The target was the PTS EIIA type-4 domain-containing protein from Holdemania.

Target sequence: MFKIALASHGSLCRGMRETARLFTQDVSFIQIFPFYEENPESDAEAQLDAWIQDIHEEDVVVMLTDILWGSVNQKIMLKLQNRTNVHIVTGLNLPLLLEMITMEPQSVTPELISEKVKSCRDSIAFMREVTVEFQDGDE

Starting nanobody (VHH), numbered sequentially along the chain: EVQLVESGGGLVQPGGSLTLSCAASGFDFDLMVVAWYRQAPGKKRELVAYIMPKDFTDYMKSVKGRFTISRDNAKNSVYLQMNSLRAEDTAVYYCAAFRLLVPKFYWGQGTLVTVSS

Computed backbone of the complex, before any changes:
């Protein structure tokens, strides 16, 4: 089964899943783990532990975290670093999420994940440096 | 140049204790995340424990309650107190340092811990 999870400081992951509804009809397969919330809806660590118990060897899992080397990223590494079917990627943003949710599960490899990450980094752009020729295509 | 030097490894009987030290030089230590990793023969290197710049800590499940990570910013050092040692804790232990959001990181050369009767 293809599983996607988002783990973040605060409600970032909650907003990312909600925003994804604007681009896809079904986000029910996107699990979220918001840590350090002031008024949490649930115990994020208990929910994460329960979700991990439901990961089977045949699953393809993508886990997205927010801050490289941050406490959430490190917690995910502590729990999942030895699972070869779990692909942990940090630097969660909307382009990255959208790239991950559109992958074919059978095609997921470390090489494909690396390519998607590189593409997502390139989508963070200073628009002054991006050349756009509006008049060439003007209708 | 950034350098990390581990010490404190050795041979210890099951149930015993060791304190590992990681001494750092050449960077702003108090801004770094520091972690201990270990690698047993034939196994991948695994994250054991970490400490954030502001002393928030966490541990892998199998060592929680037995191991304690701490830091002393005045001495640019991080420690791993290992109690109730078990045979499965036998590994080369490495400290690593990371600056948040920066991919570059630093390793020490490792210190061997052997837990044997």
């Amino acid at each position: 089964m293809f599983k996607i999870a988002l783990a973040s400081h605060g409600s970032l992951c909650r907003g990312m899943r909600e925003t994804a509804r604007l681009f896809t009809q079904d986000v029910s397969f996107i699990q979220i783990f918001p840590f350090y919330e002031e008024n949490p809806e649930s115990d994020a660590e208990a929910q994460l532990d329960a979700w991990i118990q439901d990961i089977h060897e045949e699953d393809v899992v993508v886990m997205l975290t927010d801050i490289l080397w941050g406490s959430v990223n490190q917690k995910i590494m502590l729990k999942l670093q030895n699972r070869t079917n779990v692909h942990i990627v940090t630097g969660l943003n909307l382009p990255l999420l959208l790239e991950m949710i559109t992958m074919e599960p059978q095609s997921v490899t470390p090489e494909l994940i690396s390519e998607k990450v590189k593409s997502c980094r390139d989508s963070i752009a200073f628009m002054r440096e991006v050349t756009v020729e509006f008049q060439d295509g003007d209708e | 140049e950034v350098q990390l030097v581990e010490s404190g490894g050795g041979l210890v009987q099951p149930g015993g204790s060791l304190t590992l030290s990681c001494a750092a030089s050449g960077f702003d230590f108090d801004l770094m995340v520091v972690a201990w990793y270990r690698q047993a023969p034939g196994k991948k290197r695994e994250l054991v424990a970490y400490i954030m710049p502001k002393d928030f800590t966490d541990y892998m499940k199998s060592v929680k309650g037995r191991f304690t990570i701490s830091r002393d910013n005045a001495k640019n050092s991080v420690y791993l107190q290992m109690n109730s040692l078990r045979a499965e804790d036998t590994a080369v232990y490495y400290c690593a340092a990371f600056r948040l959001l920066v991919p570059k990181f630093y390793w020490g050369q490792g210190t061997l811990v052997t837990v044997s009767s």

All structures and outcomes here were computed, and none was confirmed by experiment.

## Design 1: M52L

With M52L in CDR2, the nanobody was predicted to bind far worse than the starting design, which remained the incumbent. The methionine had rested against target G70 and S71, where a loop meets a helix. The leucine variant could not be placed with confidence, so its contacts offered no explanation.

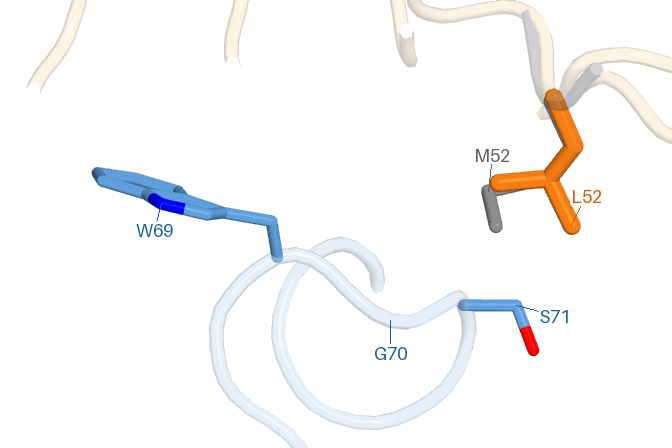
M52L laid onto the incumbent's pose, with the old side chain in gray, the new one in orange and target W69, G70 and S71 in blue. Dashes in these pictures mark polar contacts in a single prediction; the description keeps to bonds found in a majority of the models.

## Design 2: Y50T

Y50T, also in CDR2, was predicted to bind far worse and was dropped. The tyrosine had hydrogen-bonded to the backbone of target S71 and lain along helical residues S71, Q74 and L78. No reliable pose emerged for the variant, but threonine was probably too short to cover that surface.

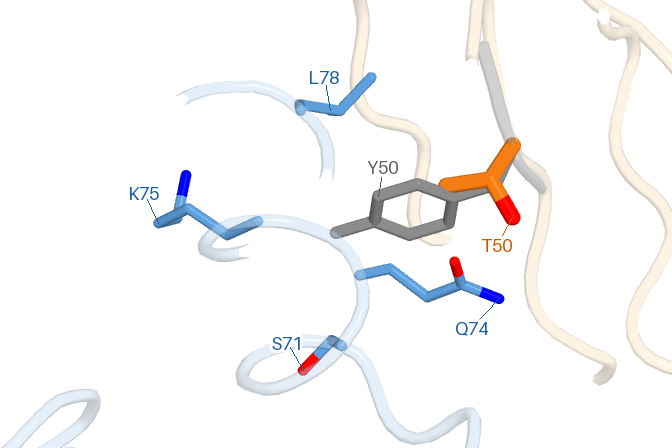
Y50T overlaid on the incumbent's pose, beside target S71, Q74, K75 and L78.

## Design 3: R99D

The CDR3 replacement R99D gave a design predicted to bind worse, and the incumbent stood. The arginine had only grazed target W69, and aspartate made no lasting contact. Although binder L47 gained contact with target Q74, binder L101 lost its packing against target I67, and the backbone hydrogen bonds from L101 and V102 to target L68 and W69 disappeared. The charge reversal may have reshaped CDR3.

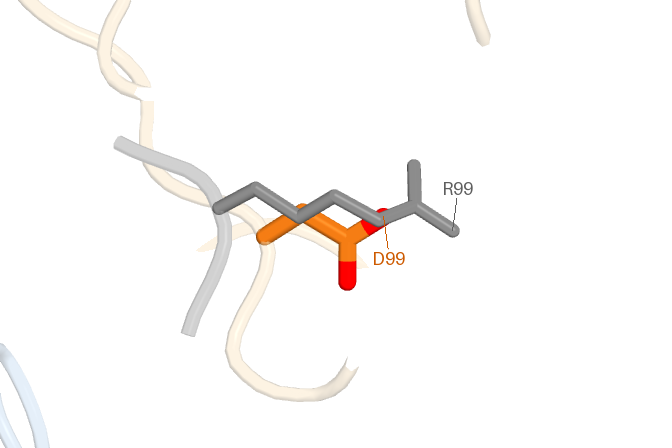
R99D, with no target residue near enough to draw.

## Design 4: L101I

L101I in CDR3 was predicted to bind far worse and was discarded. Leucine had set its side chain against target I67 while its backbone paired with that of L68. Isoleucine branches closer to the main chain and might have hindered this arrangement, though the pose was too uncertain to tell.

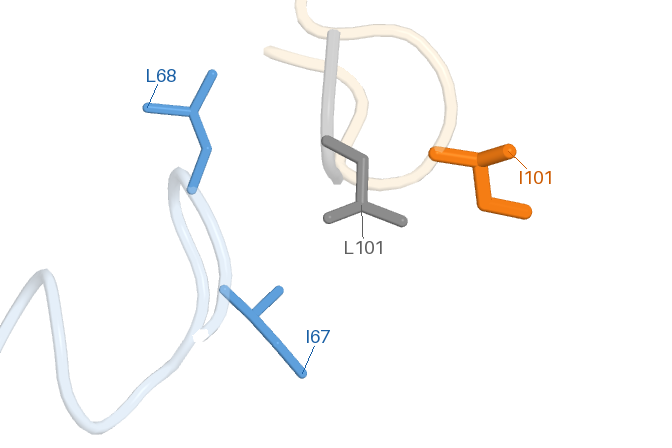
L101I superimposed on the incumbent's pose, next to target I67 and L68.

## Design 5: Y59T

The design carrying Y59T in CDR2 was predicted to bind far worse, leaving the incumbent in place. The tyrosine had merely brushed target L78, and the variant had no dependable pose. So light a contact did not explain the loss; the ring may have supported the nanobody's own structure.

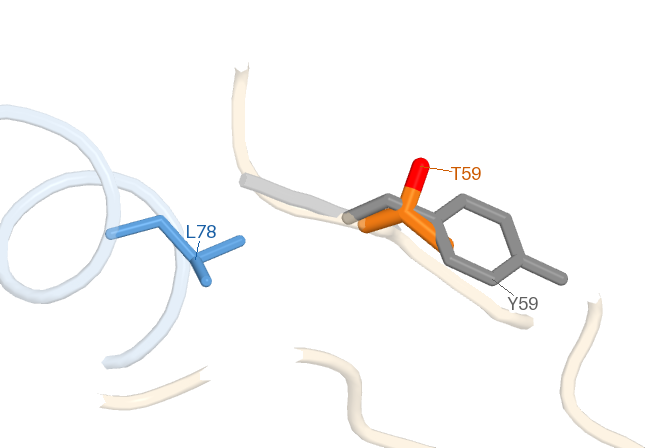
Y59T laid onto the incumbent's pose, near target L78.

## Design 6: F105E

With F105E in CDR3, the nanobody was predicted to bind far better, and this design became the incumbent. Phenylalanine had lain against target W69, and glutamate did the same, so the contacts did not account for the gain. Glutamate can offer its methylene groups to a ring while leaving its carboxylate in water, which may have suited this spot, as may the added negative charge.

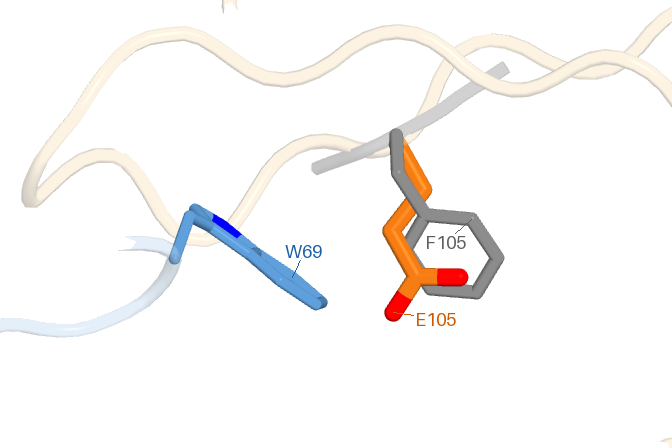
F105E beside target W69.

## Design 7: L100V

Added to F105E, the CDR3 replacement L100V was predicted to bind about as well as the incumbent and was not kept. Leucine's packing against target W69 gave way to glancing contacts with I67, L68, W69 and G70. The position apparently tolerated a smaller hydrophobic side chain without profiting from it.

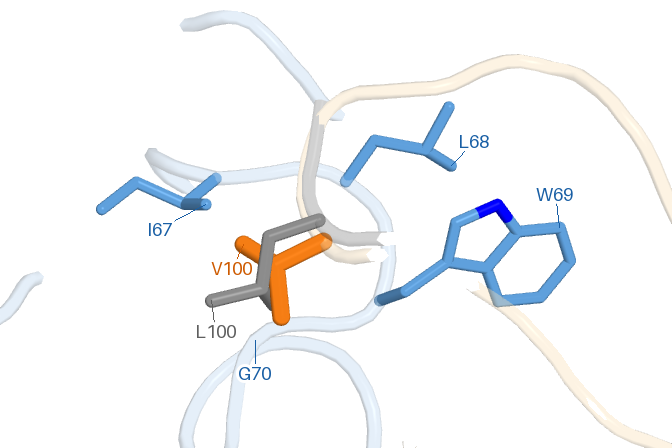
L100V with target I67, L68, W69 and G70.

## Design 8: M52L

On the F105E background, M52L was predicted to bind far worse and was rejected. Leucine still reached target S71 but not G70, and binder F56 lost its own contact with S71. A flexible, unbranched methionine could probably settle against the exposed backbone of a glycine more closely than a forked leucine could.

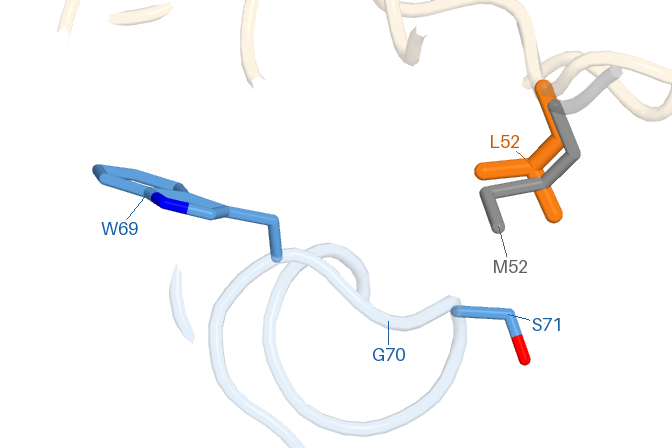
M52L with target W69, G70 and S71.

## Design 9: L101W

L101W yielded a design predicted to bind far worse, so the incumbent stayed. Tryptophan preserved the contact with target I67, but the main-chain hydrogen bond to target L68 was gone. The bulky indole may have held the two backbones apart, a cost that hydrophobic contact alone did not seem to repay.

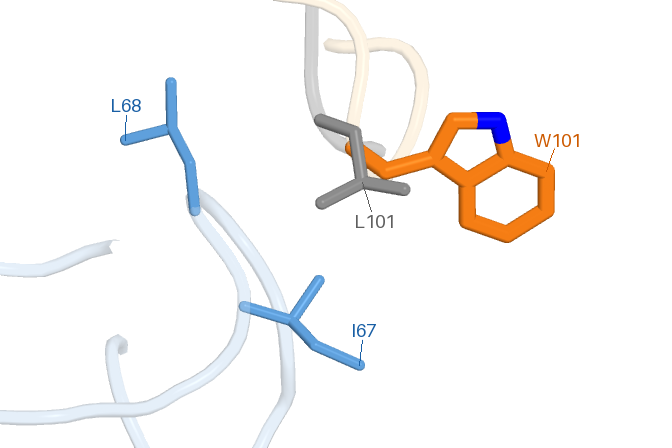
L101W beside target I67 and L68.

## Design 10: M52Y

The M52Y variant was predicted to bind far worse and was set aside. Tyrosine retained methionine's packing against target G70 and S71 and even added hydrogen bonds to the backbone of W69, G70 and S71. Binder Y50, however, lost both its hydrogen bond and its packing with S71. The new ring appeared to compete with Y50 for the same patch, so its extra bonds came at a neighbour's expense.

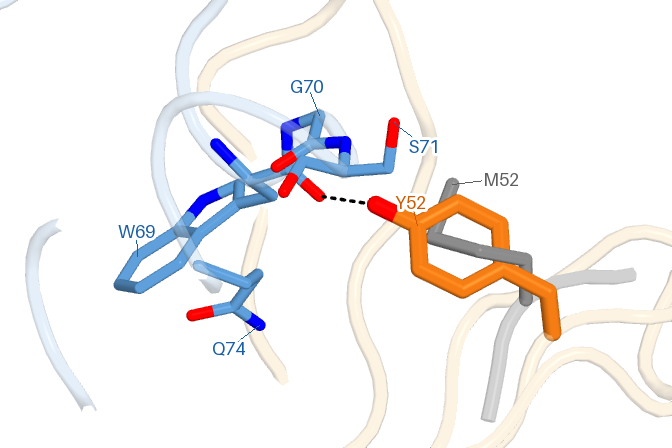
M52Y among target W69, G70, S71 and Q74.

## Design 11: L101P

With L101P, the nanobody was predicted to bind worse, and leucine was retained. Proline only skimmed target I67 and made no backbone bond to L68. Binder V102 also lost its hydrogen bond to target W69, binder E105 its packing there, and binder M52 its contact with target G70. Proline lacks an amide hydrogen and restricts the main chain, either of which could have disturbed the pairing of the loops.

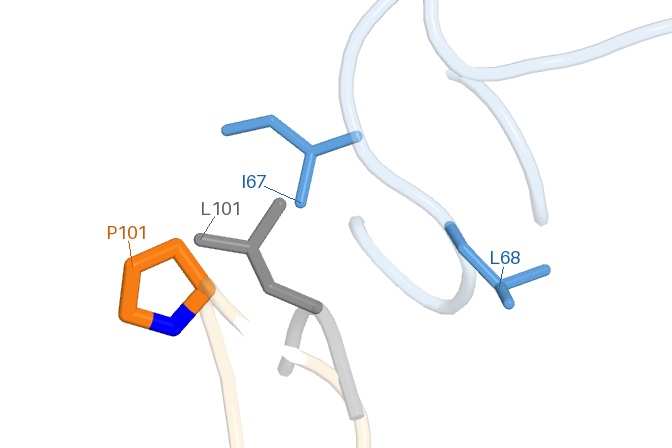
L101P next to target I67 and L68.

## Design 12: M52H

M52H was predicted to bind far worse and did not displace the incumbent. Where methionine had fitted against target G70 and S71, histidine made only faint contact with S71. Binder F56 came away from S71, and the backbone hydrogen bonds of binder L101 and V102 were lost. A rigid, polar ring seemed a poor substitute, with effects that reached CDR3.

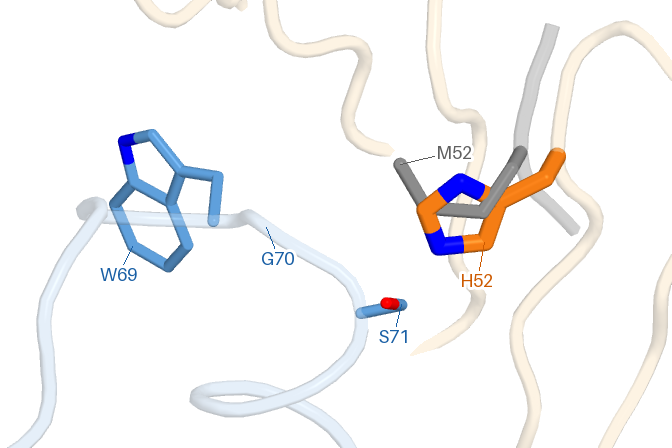
M52H near target W69, G70 and S71.

## Design 13: Y50Q

The replacement Y50Q produced a design predicted to bind far worse, and it was dropped. Glutamine kept the contact with target Q74, but neither the packing against S71 and L78 nor the hydrogen bond to S71. Binder L101 lost its hold on target I67 and L68, and binder V102 its bond to W69. Together with Y50T, this suggested that a polar group was insufficient without tyrosine's reach and broad ring.

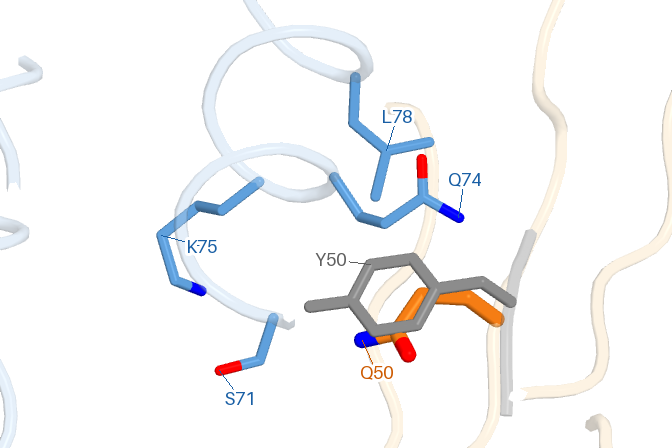
Y50Q with target S71, Q74, K75 and L78.

## Design 14: K54D

K54D in CDR2 was predicted to bind better, making K54D+F105E the incumbent. Neither lysine nor aspartate touched the target consistently, so direct contacts left the gain unexplained. Like F105E, the replacement made the nanobody more negative, and it may have acted through longer-range electrostatics or the shape of the CDR2 turn. Negative charge was no general remedy, as R99D had shown.

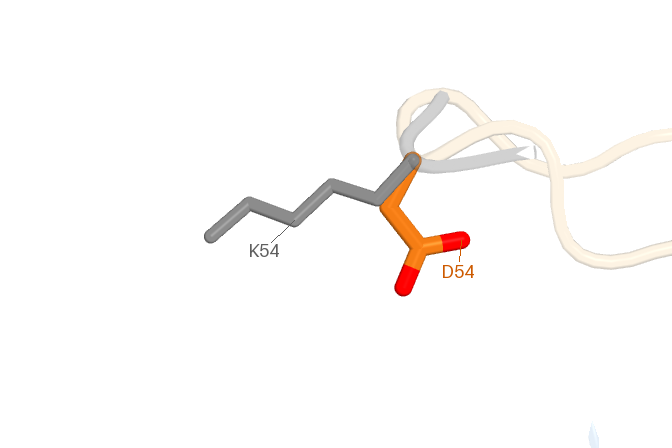
K54D, with no target residue within drawing distance.

## Design 15: M52L

Made on K54D+F105E, M52L was predicted to bind far worse and was not carried forward. Leucine again kept the contact with target S71 and lost the one with G70. The same outcome on three backgrounds pointed to a local preference for methionine that the changes elsewhere had not relieved.

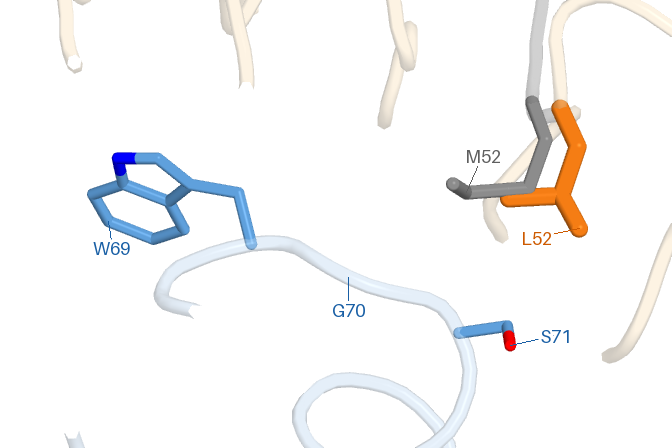
M52L alongside target W69, G70 and S71.

## Design 16: V33N

The design with V33N in CDR1 was predicted to bind worse, and the incumbent held. Valine had lightly touched target W69 and Q74, whereas asparagine hydrogen-bonded to the W69 backbone. Meanwhile binder M52, F56 and L101 lost their packing against target G70, S71 and I67, respectively. As with M52Y, a new bond to this loop apparently failed to make up for the fit it disturbed.

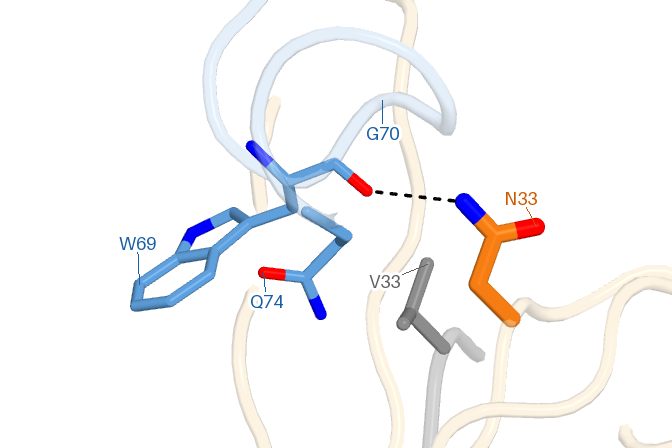
V33N with target W69, G70 and Q74.

## Design 17: P103R

P103R in CDR3 was predicted to bind worse and was discarded. The incumbent's proline made only marginal contact with target L68, as did the arginine. Yet binder L101 and V102 lost their backbone hydrogen bonds, and binder F56 left target S71. Proline's value probably lay in holding CDR3 in a shape that allowed those bonds.

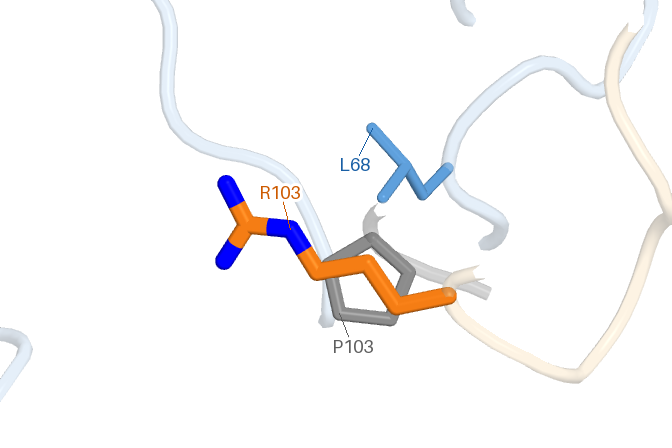
P103R beside target L68.

## Design 18: R99D

On the K54D+F105E background, R99D was predicted to bind worse and was rejected. Arginine's slight contact with target W69 again vanished. Binder L100 gained packing against target G70, but binder M52 lost it, and binder Y50 lost its hydrogen bond and packing with target S71. The losses fell in CDR2 this time rather than CDR3, suggesting that R99 indirectly helped to seat the whole binding surface.

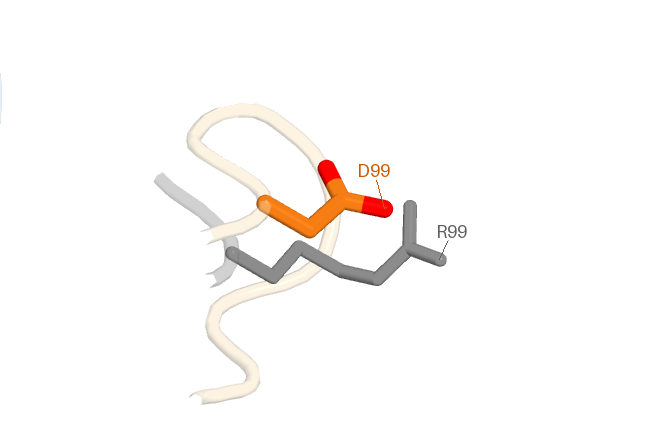
R99D, with no target residue close enough to appear.

## What the predictions favored

The best design overall was K54D+F105E, which had a confidently modelled interface and was predicted to bind far better than the starting nanobody.

Final sequence: EVQLVESGGGLVQPGGSLTLSCAASGFDFDLMVVAWYRQAPGKKRELVAYIMPDDFTDYMKSVKGRFTISRDNAKNSVYLQMNSLRAEDTAVYYCAAFRLLVPKEYWGQGTLVTVSS

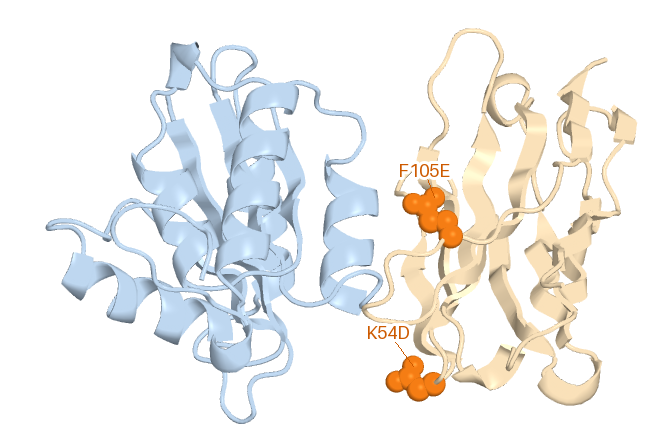
The final complex, with the target in pale blue, the binder in pale orange and the side chains from K54D+F105E as orange spheres.

Along the target loop from I67 to W69, the predictions favored a CDR3 that combined packing with backbone hydrogen bonds. Binder F98, L100 and E105 gathered against target W69, L101 met I67 and paired with L68, and V102 bonded to W69. Leucine was preferred at 101 over isoleucine, tryptophan and proline, whereas 100 tolerated valine. Glutamate at 105 gave the largest predicted gain, and aspartate at 54 added to it without a steady contact.

From target G70 into the helical surface, the predictions favored flexible methionine at binder position 52 and tyrosine at 50, with F56 also against target S71. Binder D58 formed a salt bridge with target K75 and touched L78, despite lying near the like-charged target E45. In the binder framework, E46 hydrogen-bonded to target N82, and L47 engaged target L78 and Q81. Of these binder positions, 46, 47, 56 and 58 were never varied, so their preferences remained unknown.

The predictions argued against shortening binder Y50, putting a branch or ring at 52, or adding hydrogen bonds at the cost of neighbouring packing. They also favored keeping binder V33, Y59, R99 and P103, whose light contact with the target did not make them free to change.